# Mutating a minibinder against a bacterial phosphatidylethanolamine-binding protein

An arginine near the C-terminus of the target, a bacterial phosphatidylethanolamine-binding protein, stands out at a site rich in alanine, glycine and proline. Its long side chain offers a positive charge, hydrogen-bond donors and a hydrocarbon stem to lean against.

Target sequence: MTLASSAWRDGGEIPIKYTQAGEEASPPLTWSNVPDGVASFVLIVHDVDAAVGSGTDDILHWLVWNIPAAATALAERVSSMPQLSDGTRQISATGPNYRGPGAPAAGPPHHYTFELFALDTTLDVPAVGAPPAQTRAAIVAAMAGHVRGKGVLVGLFHRQP

Starting binder, 63 residues in three helices: SFRRYVQEETAEWKRHFEAARKYLYPDEIREIEEKIKKAEEASDEDMGEALMELIDVVYGLVF

The two are predicted to dock like this:
């Protein structure tokens, strides 16, 4: 399975529009070569350069689940709602929304990893009523044994001086 | 309790900031430190909003 964006090439720079230095819009994402038997998708966006927790954790920027099996894309600027009309659910640490890259100007660019998981089931995990870290842990646990494919897209960013 | 949750989250986000301090400018450090103080000193009524403001500024400057 292949995850891509029309906004940057894998390993390239994330345009300012999709970062905290610009509009902080969610980026356009597309995927192809999806395996058979998919019932939903999960997207996890995280800063893998962040040395948090015991050094094995990272910073969540966006968690999206129950993306419909028929979907082949997420358009840019997904609405800030805990559940969309197609059943898609989302969080970040600050609300039902994407949080764009904000890595410090004086540090190295951070790697923002967009991971798409194709699942053979939907996930009965609420978007509201729990702390974001608890919801993320519940999604990761519920995916176990249901992943039929994965796709990864990496973007680089750090703020300008 | 919610108060304990806010206190534990404030401490965690303070650790995130301290790990990145060497990459931040003095005015950015001051902005984050003001949000930390506000979250640590907030009343029960205000603590949730103060925590969200801290998390928001750390996302914008550190991650």
């Amino acid at each position: 399975m292949t995850l891509a964006s029309s906004a940057w090439r894998d390993g390239g720079e994330i345009p300012i529009k999709y970062t905290q230095a610009g509009e902080e819009a969610s980026p356009p994402l597309t995927w192809s070569n999806v395996p058979d038997g998919v019932a939903s998708f999960v997207l996890i966006v995280h800063d893998v350069d962040a040395a948090v927790g015991s050094g094995t954790d990272d910073i969540l920027h966006w968690l999206v689940w129950n993306i419909p099996a028929a979907a082949t894309a997420l358009a840019e600027r997904v609405s800030s709602m805990p559940q969309l009309s197609d059943g898609t659910r989302q969080i970040s640490a600050t609300g039902p929304n994407y949080r764009g890259p904000g890595a410090p100007a004086a540090g190295p660019p951070h790697h923002y990893t967009f991971e798409l998981f194709a699942l053979d089931t939907t996930l009965d995990v609420p978007a509201v009523g729990a702390p974001p870290a608890q919801t993320r842990a519940a999604i990761v646990a519920a995916m176990a044994g249901h992943v039929r494919g994965k796709g990864v897209l990496v973007g680089l960013f750090h703020r300008q001086p | 309790s919610f108060r304990r949750y806010v206190q534990e989250e404030t401490a965690e986000w303070k650790r995130h900031f301290e790990a990145a301090r060497k990459y931040l400018y003095p005015d950015e450090i001051r902005e984050i430190e003001e949000k930390i103080k506000k979250a640590e000193e907030a009343s029960d009524e205000d603590m949730g909003e103060a925590l969200m403001e801290l998390i928001d500024v750390v996302y914008g400057l550190v991650f």

Every structure and binding outcome here is a prediction from a modeled complex, not a measurement. Each step mutates the running best, initially the starting binder.

## Step 1: L24E

Is the L24E variant predicted to show enhanced affinity over the running best?

Prediction: No, greatly diminished. The binder's Leu24, in the loop after helix 1, rests against target Pro104. With glutamate there, the complex has no reliable modeled arrangement. A carboxylate probably suits the nonpolar proline ring poorly. Leucine stays.

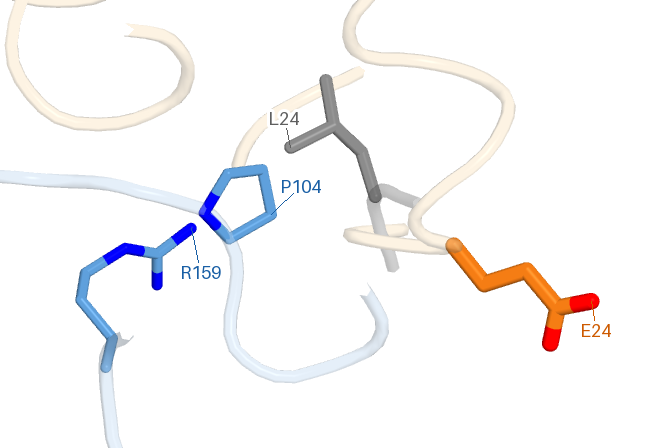
L24E is overlaid on the earlier design's pose near target Pro104 and Arg159, with the old side chain gray, the new one orange and target residues blue. Throughout, dashed lines are the polar contacts of just the one model drawn; the discussion ignores those that don't recur across predictions.

## Step 2: Y23A and L61V

What is the expected binding consequence of Y23A with L61V?

Prediction: Decline. In helix 1, binder Tyr23 covers target Pro104, Gly107 and Pro108, whereas alanine reaches only Pro104. In helix 3, binder Val61 still leans on target Arg159 but loses leucine's backbone hydrogen bond to it. Either loss could be responsible, despite a new backbone bond between binder Val62 and target Gly102. Neither mutation is kept.

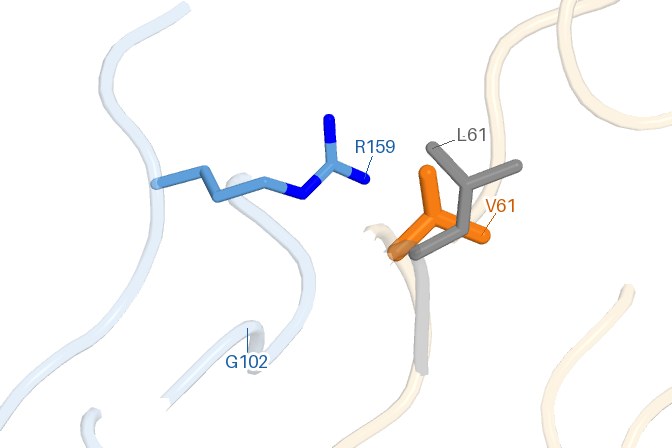
L61V is shown with target Gly102 and Arg159.

## Step 3: Y23M and Y59V

Would ordering Y23M with Y59V be expected to give me a better binder than I have now?

Prediction: No, an equivalent binder. Binder Tyr59, in helix 3, nestles among target Ile59, His61, Ala93, Thr94 and Arg99 and hydrogen-bonds to the target's Leu60 backbone. Valine retains only the Ile59 and Thr94 contacts. Binder Met23 meets target Pro104 and Ala106.

Binder Leu24 and Leu61 lose their packing, while binder Trp13 gains target Ile59 and binder Asp56 adds a backbone bond to target Arg99. Gains may offset losses. The running best stands.

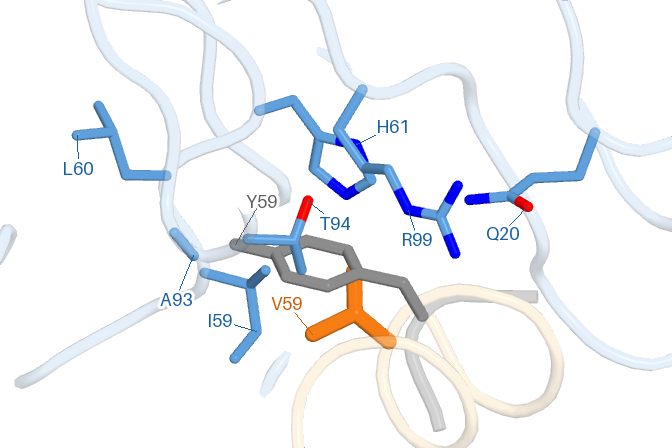
Y59V is shown among target Ile59, Leu60, His61, Ala93, Thr94 and Arg99.

## Step 4: H16Y and V62Y

Does the H16Y, V62Y variant show enhanced computed affinity?

Prediction: No, greatly diminished. Binder His16, in helix 1, lies against target Val52 and Ile59, while binder Val62, ending helix 3, grazes target Gly102 through Pro104 and His110. The variant cannot be placed on the target with confidence. Crowding by either larger ring is plausible, and both mutations are dropped.

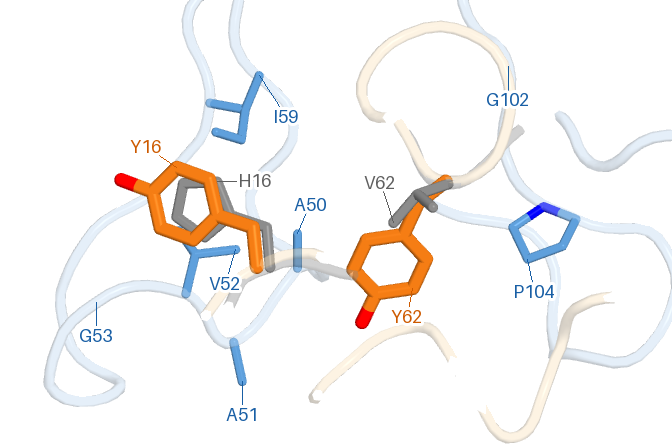
V62Y and H16Y are shown near target Val52, Ile59, Gly102 and Pro104.

## Step 5: Y23D and G60S

Which word describes the modeled binding consequence of Y23D with G60S?

Prediction: Improvement. Binder Ser60, in helix 3, keeps glycine's backbone bond to target Arg159 and adds a hydrogen bond to target Gln20. Binder Asp23 holds target Pro104 and Gly107 but releases Pro108. Binder Tyr25 now meets target Ala106, and binder Val62 makes a backbone bond with target Gly102.

Serine may also steady the helix, being less flexible than glycine, but this step cannot divide the credit. Both mutations enter the running best.

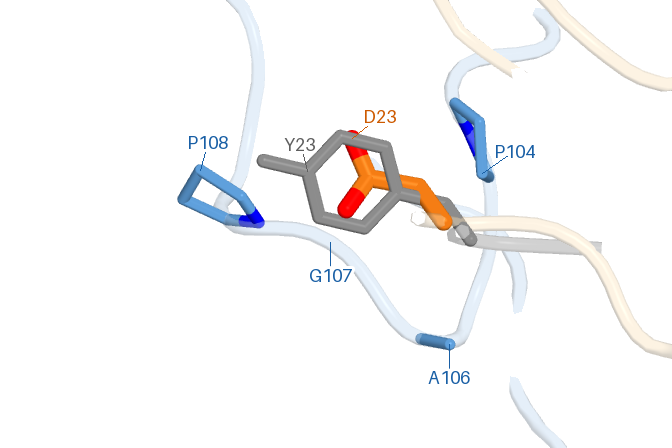
Y23D is shown beside target Pro104, Ala106, Gly107 and Pro108.

## Step 6: M52I

Should I expect a better binder from ordering M52I?

Prediction: No, a worse binder. Binder Met52, in helix 3, presses against target Thr94, which isoleucine only brushes. The shorter, branched side chain probably lacks the reach. Methionine stays.

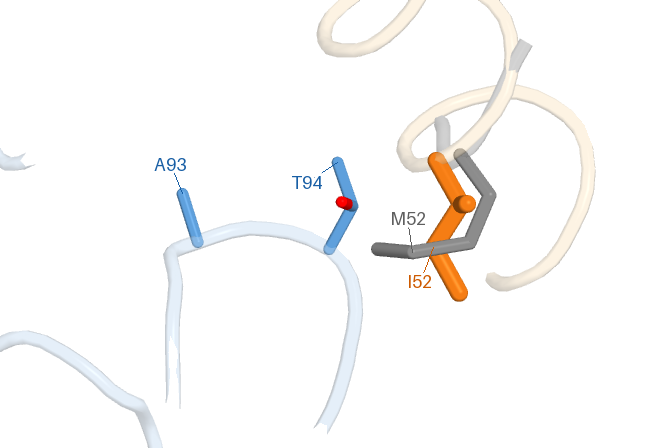
M52I is shown with target Ala93 and Thr94.

## Step 7: W13Y

Does W13Y enhance predicted affinity over the running best?

Prediction: Yes, enhanced. Binder Trp13, in helix 1, sits against target Ile59 and Ala93, whereas tyrosine merely skims Ala93. The gains lie elsewhere: binder His16 reaches target Ala51, and binder Asp23 adds packing and a backbone-to-backbone hydrogen bond with target Ala106. Binder Val62 loses its bond to target Gly102.

The smaller ring may let helix 1 settle more favorably, so a mutation can help while making less contact itself. W13Y is carried forward.

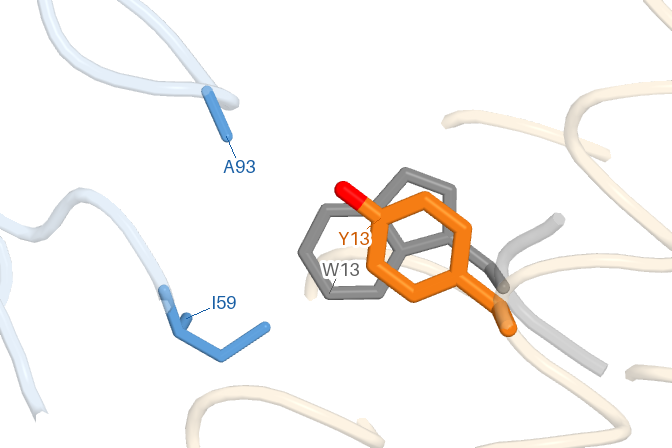
W13Y is shown with target Ile59 and Ala93.

## Step 8: E8G and D23Y

What binding consequence is computed for E8G with D23Y?

Prediction: None. Binder position 8, in helix 1, has no lasting target contact either way. Binder Tyr23 gains target Pro108 but gives up the backbone bond to Ala106. Helix 3 adds hydrogen bonds to target Gln20 and Arg99, while binder Tyr25 and Met52 lose packing. The exchanges appear to cancel, and neither mutation is kept.

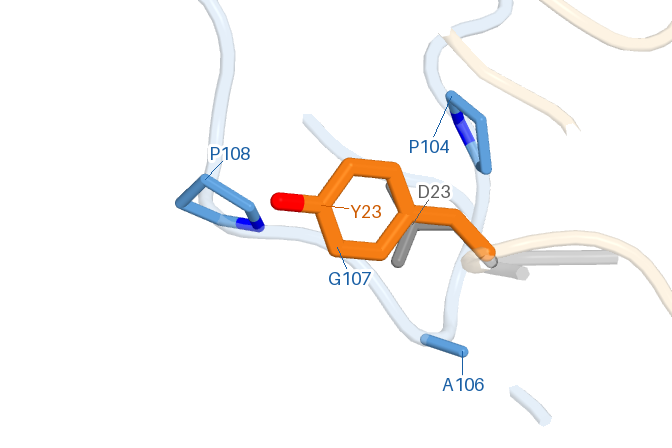
D23Y is shown beside target Pro104, Ala106, Gly107 and Pro108.

## Step 9: M52Q and Y59F

Would ordering M52Q with Y59F give me a better predicted binder?

Prediction: No, a far worse binder. Binder Gln52 loses hold of target Thr94. Binder Phe59 keeps most of the ring's packing and gains a backbone bond to target Gln20 but, lacking a hydroxyl, loses the bond to target Leu60. Step 6 showed that changing Met52 alone can hurt, so the hydroxyl cannot simply take the blame. Both mutations are discarded.

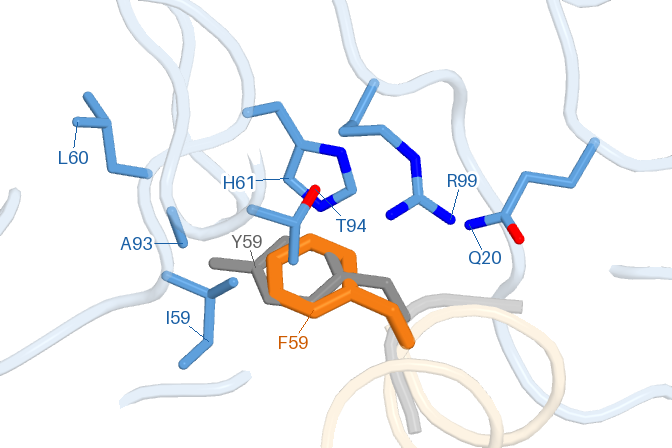
Y59F is shown among target Gln20, Ile59, Leu60, His61 and Arg99.

## Step 10: D23Y and S60E

Does the D23Y, S60E variant show enhanced modeled affinity?

Prediction: No, comparable. Binder Tyr23 again trades the bond to target Ala106 for contact with Pro108. Binder Glu60 loses serine's bonds to target Gln20 and Arg159, while binder His16 gains one to the target's Ala50 backbone. Serine's bonds thus seem dispensable in this setting. The running best is unchanged.

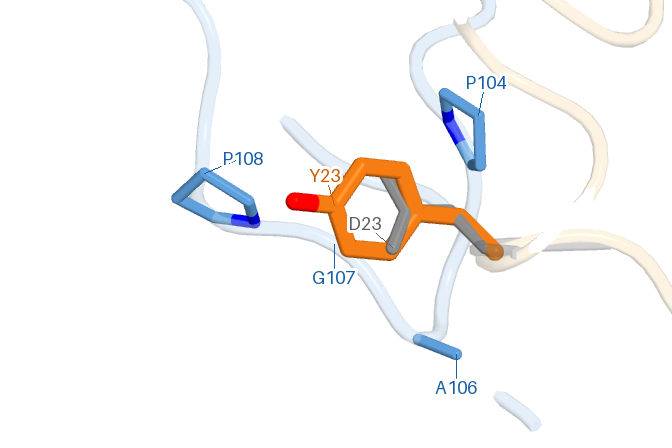
D23Y appears with target Pro104, Ala106, Gly107 and Pro108.

## Step 11: D23Y

Which word sums up the expected binding consequence of D23Y alone?

Prediction: None. The same trade occurs on the target's Pro104 loop. Binder Tyr25 leaves target Ala105 and Pro161, binder Asp56 and Ser60 add hydrogen bonds to target Arg99, and binder Tyr59 adds one to target Gln20.

Since restoring tyrosine costs nothing evident, G60S may have driven the gain in step 5, although W13Y has since changed the background. Aspartate stays.

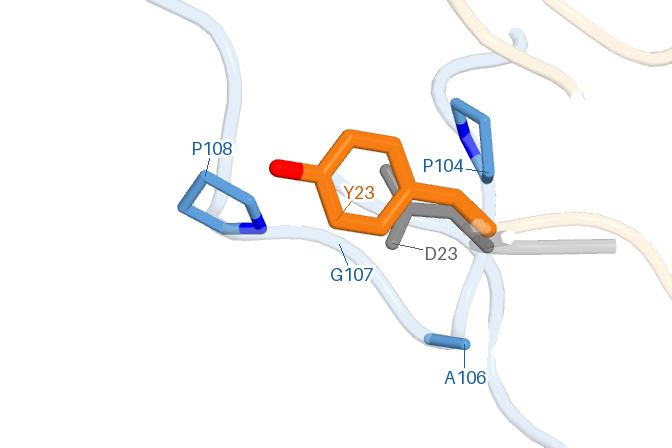
D23Y is drawn against target Pro104, Ala106, Gly107 and Pro108.

## Step 12: H16V and L24Y

If I order H16V with L24Y, can I expect a better binder?

Prediction: No, a far worse binder. Binder His16 had fitted against target Ala51, Val52 and Ile59, and binder Leu24 against target Pro104. The variant yields no trustworthy bound structure. Valine may be too short or tyrosine too bulky, but the effects cannot be separated. Neither is adopted.

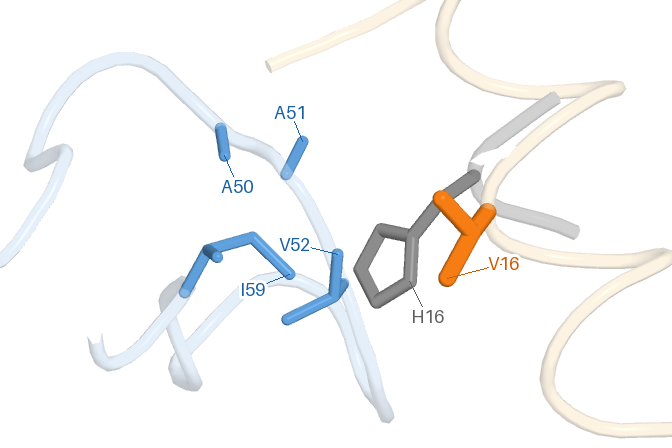
H16V is shown near target Ala50, Ala51, Val52 and Ile59.

## Step 13: Y59I

Is Y59I computed to enhance affinity over the running best?

Prediction: No, it is greatly diminished. The new isoleucine still touches target Ile59, His61 and Arg99 but loses Ala93 and Leu60, including the hydrogen bond. Farther away, binder His16, Asp23 and Tyr25 each lose an interaction, though His16 gains a bond to target Ala50.

Tyrosine may help seat this version of the binder. Yet valine was tolerated alongside Y23M in step 3, so the need seems to depend on context in a way the contacts do not explain. Tyrosine stays.

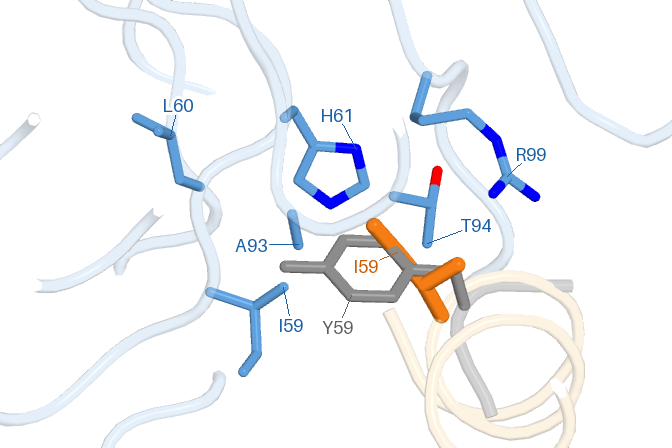
Y59I is shown among target Ile59, Leu60, His61, Ala93, Thr94 and Arg99.

## Step 14: E34R

What is the predicted binding consequence of E34R?

Prediction: None. Binder position 34, in helix 2, makes no persistent target contact with either charge, which probably explains the indifference. Binder Tyr25 slips off target Pro161 at no evident cost. The mutation is not retained.

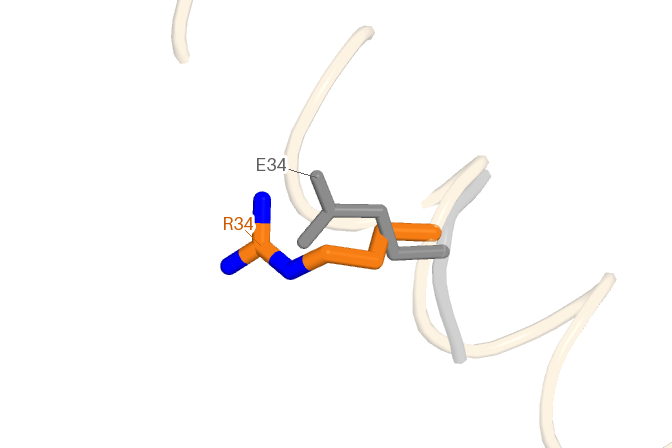
E34R is shown with no target residue close enough to draw.

## Step 15: D23Y and E34R

Would ordering D23Y with E34R be expected to give me a better binder?

Prediction: No, an equivalent binder. Binder Arg34 remains unengaged, and binder Tyr23 repeats the exchanges of step 11. Binder Met52 also loses its packing on target Thr94. Two individually neutral mutations remain neutral together, and the running best stands.

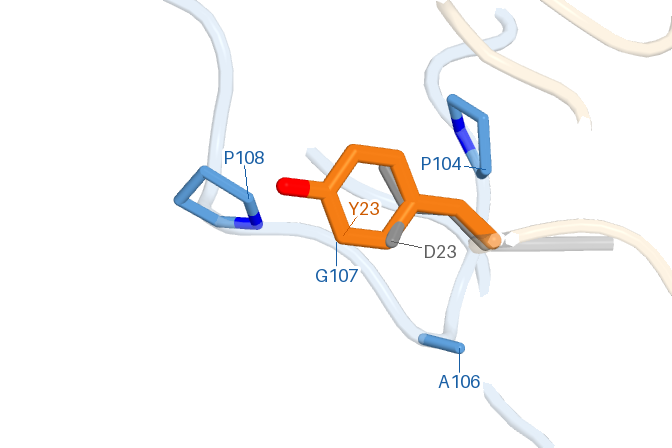
D23Y is pictured with target Pro104, Ala106, Gly107 and Pro108.

## Step 16: H16M and L61E

Does the H16M, L61E variant show enhanced predicted affinity?

Prediction: No, diminished. Binder Met16 only grazes target Val52 and Ile59. Binder Glu61 keeps the backbone bond to target Arg159 but loses the packing and forms no salt bridge: nearby opposite charges do not necessarily pair. Binder Asp23 also leaves target Ala106. Lost packing at either mutated position may outweigh new hydrogen bonds from helix 3. Both mutations are dropped.

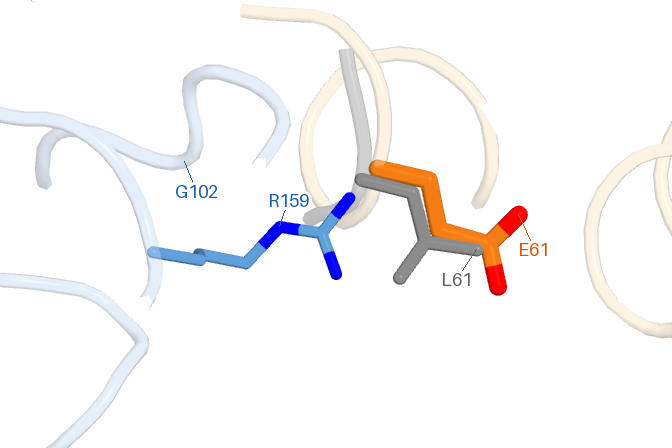
L61E is shown with target Gly102 and Arg159.

## Step 17: I55F

Which word describes the computed binding consequence of I55F?

Prediction: Decline. At binder position 55, in helix 3, both side chains rest on target Thr94. Binder Tyr25 loses target Pro161, but that was harmless in step 14, so the contacts leave this result unexplained. Isoleucine stays.

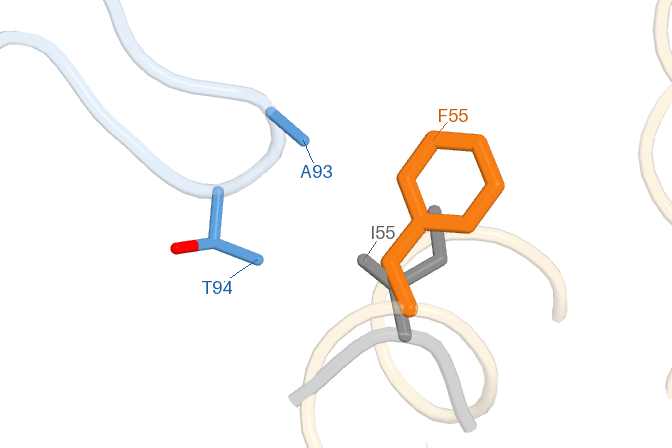
I55F is shown with target Ala93 and Thr94.

## The design with W13Y, Y23D and G60S

The overall best carries the mutations from steps 5 and 7. It is predicted to bind far better than the start, with a confidently modeled interface.

Final sequence: SFRRYVQEETAEYKRHFEAARKDLYPDEIREIEEKIKKAEEASDEDMGEALMELIDVVYSLVF

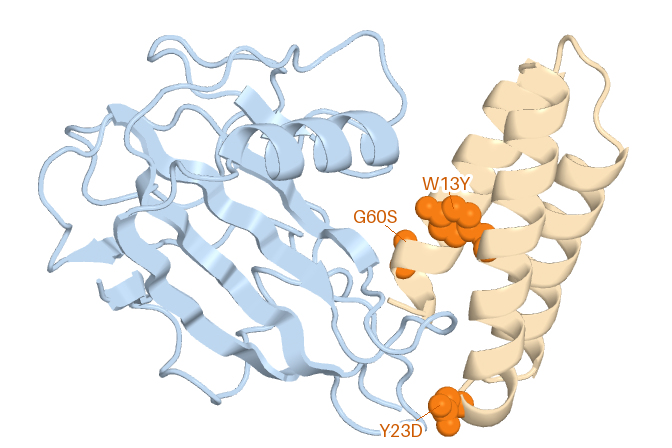
The final complex has the target pale blue, the binder pale orange and the W13Y, Y23D and G60S side chains as orange spheres.

## What this target wants

On binder helix 3, the predictions favor Met52 and Ile55 against target Thr94, and Tyr59 with its ring by target His61 and its hydroxyl at the target's Leu60 backbone. Binder position 60 appears to prefer serine to glycine, with glutamate tolerated. Binder Leu61 supplies nonpolar packing on target Arg159.

On helix 1 and the following loop, they favor tyrosine over tryptophan at binder position 13, His16 against the target's Val52 patch, and nonpolar Leu24 on target Pro104. Aspartate and tyrosine serve equally at binder position 23. The evidence for binder His16 and Leu61 comes only from paired mutations.

Binder Glu28 and Asp56 form salt bridges with target Arg159 and Arg99 respectively, and the backbone of binder Phe63 bonds to target His61, Gly102 and Tyr112, though no mutation tests these positions.

The predictions disfavor glutamate at binder position 24, isoleucine at 52 or 59, and phenylalanine at 55, and they offer no reward for reversing the charge at position 34, away from the interface.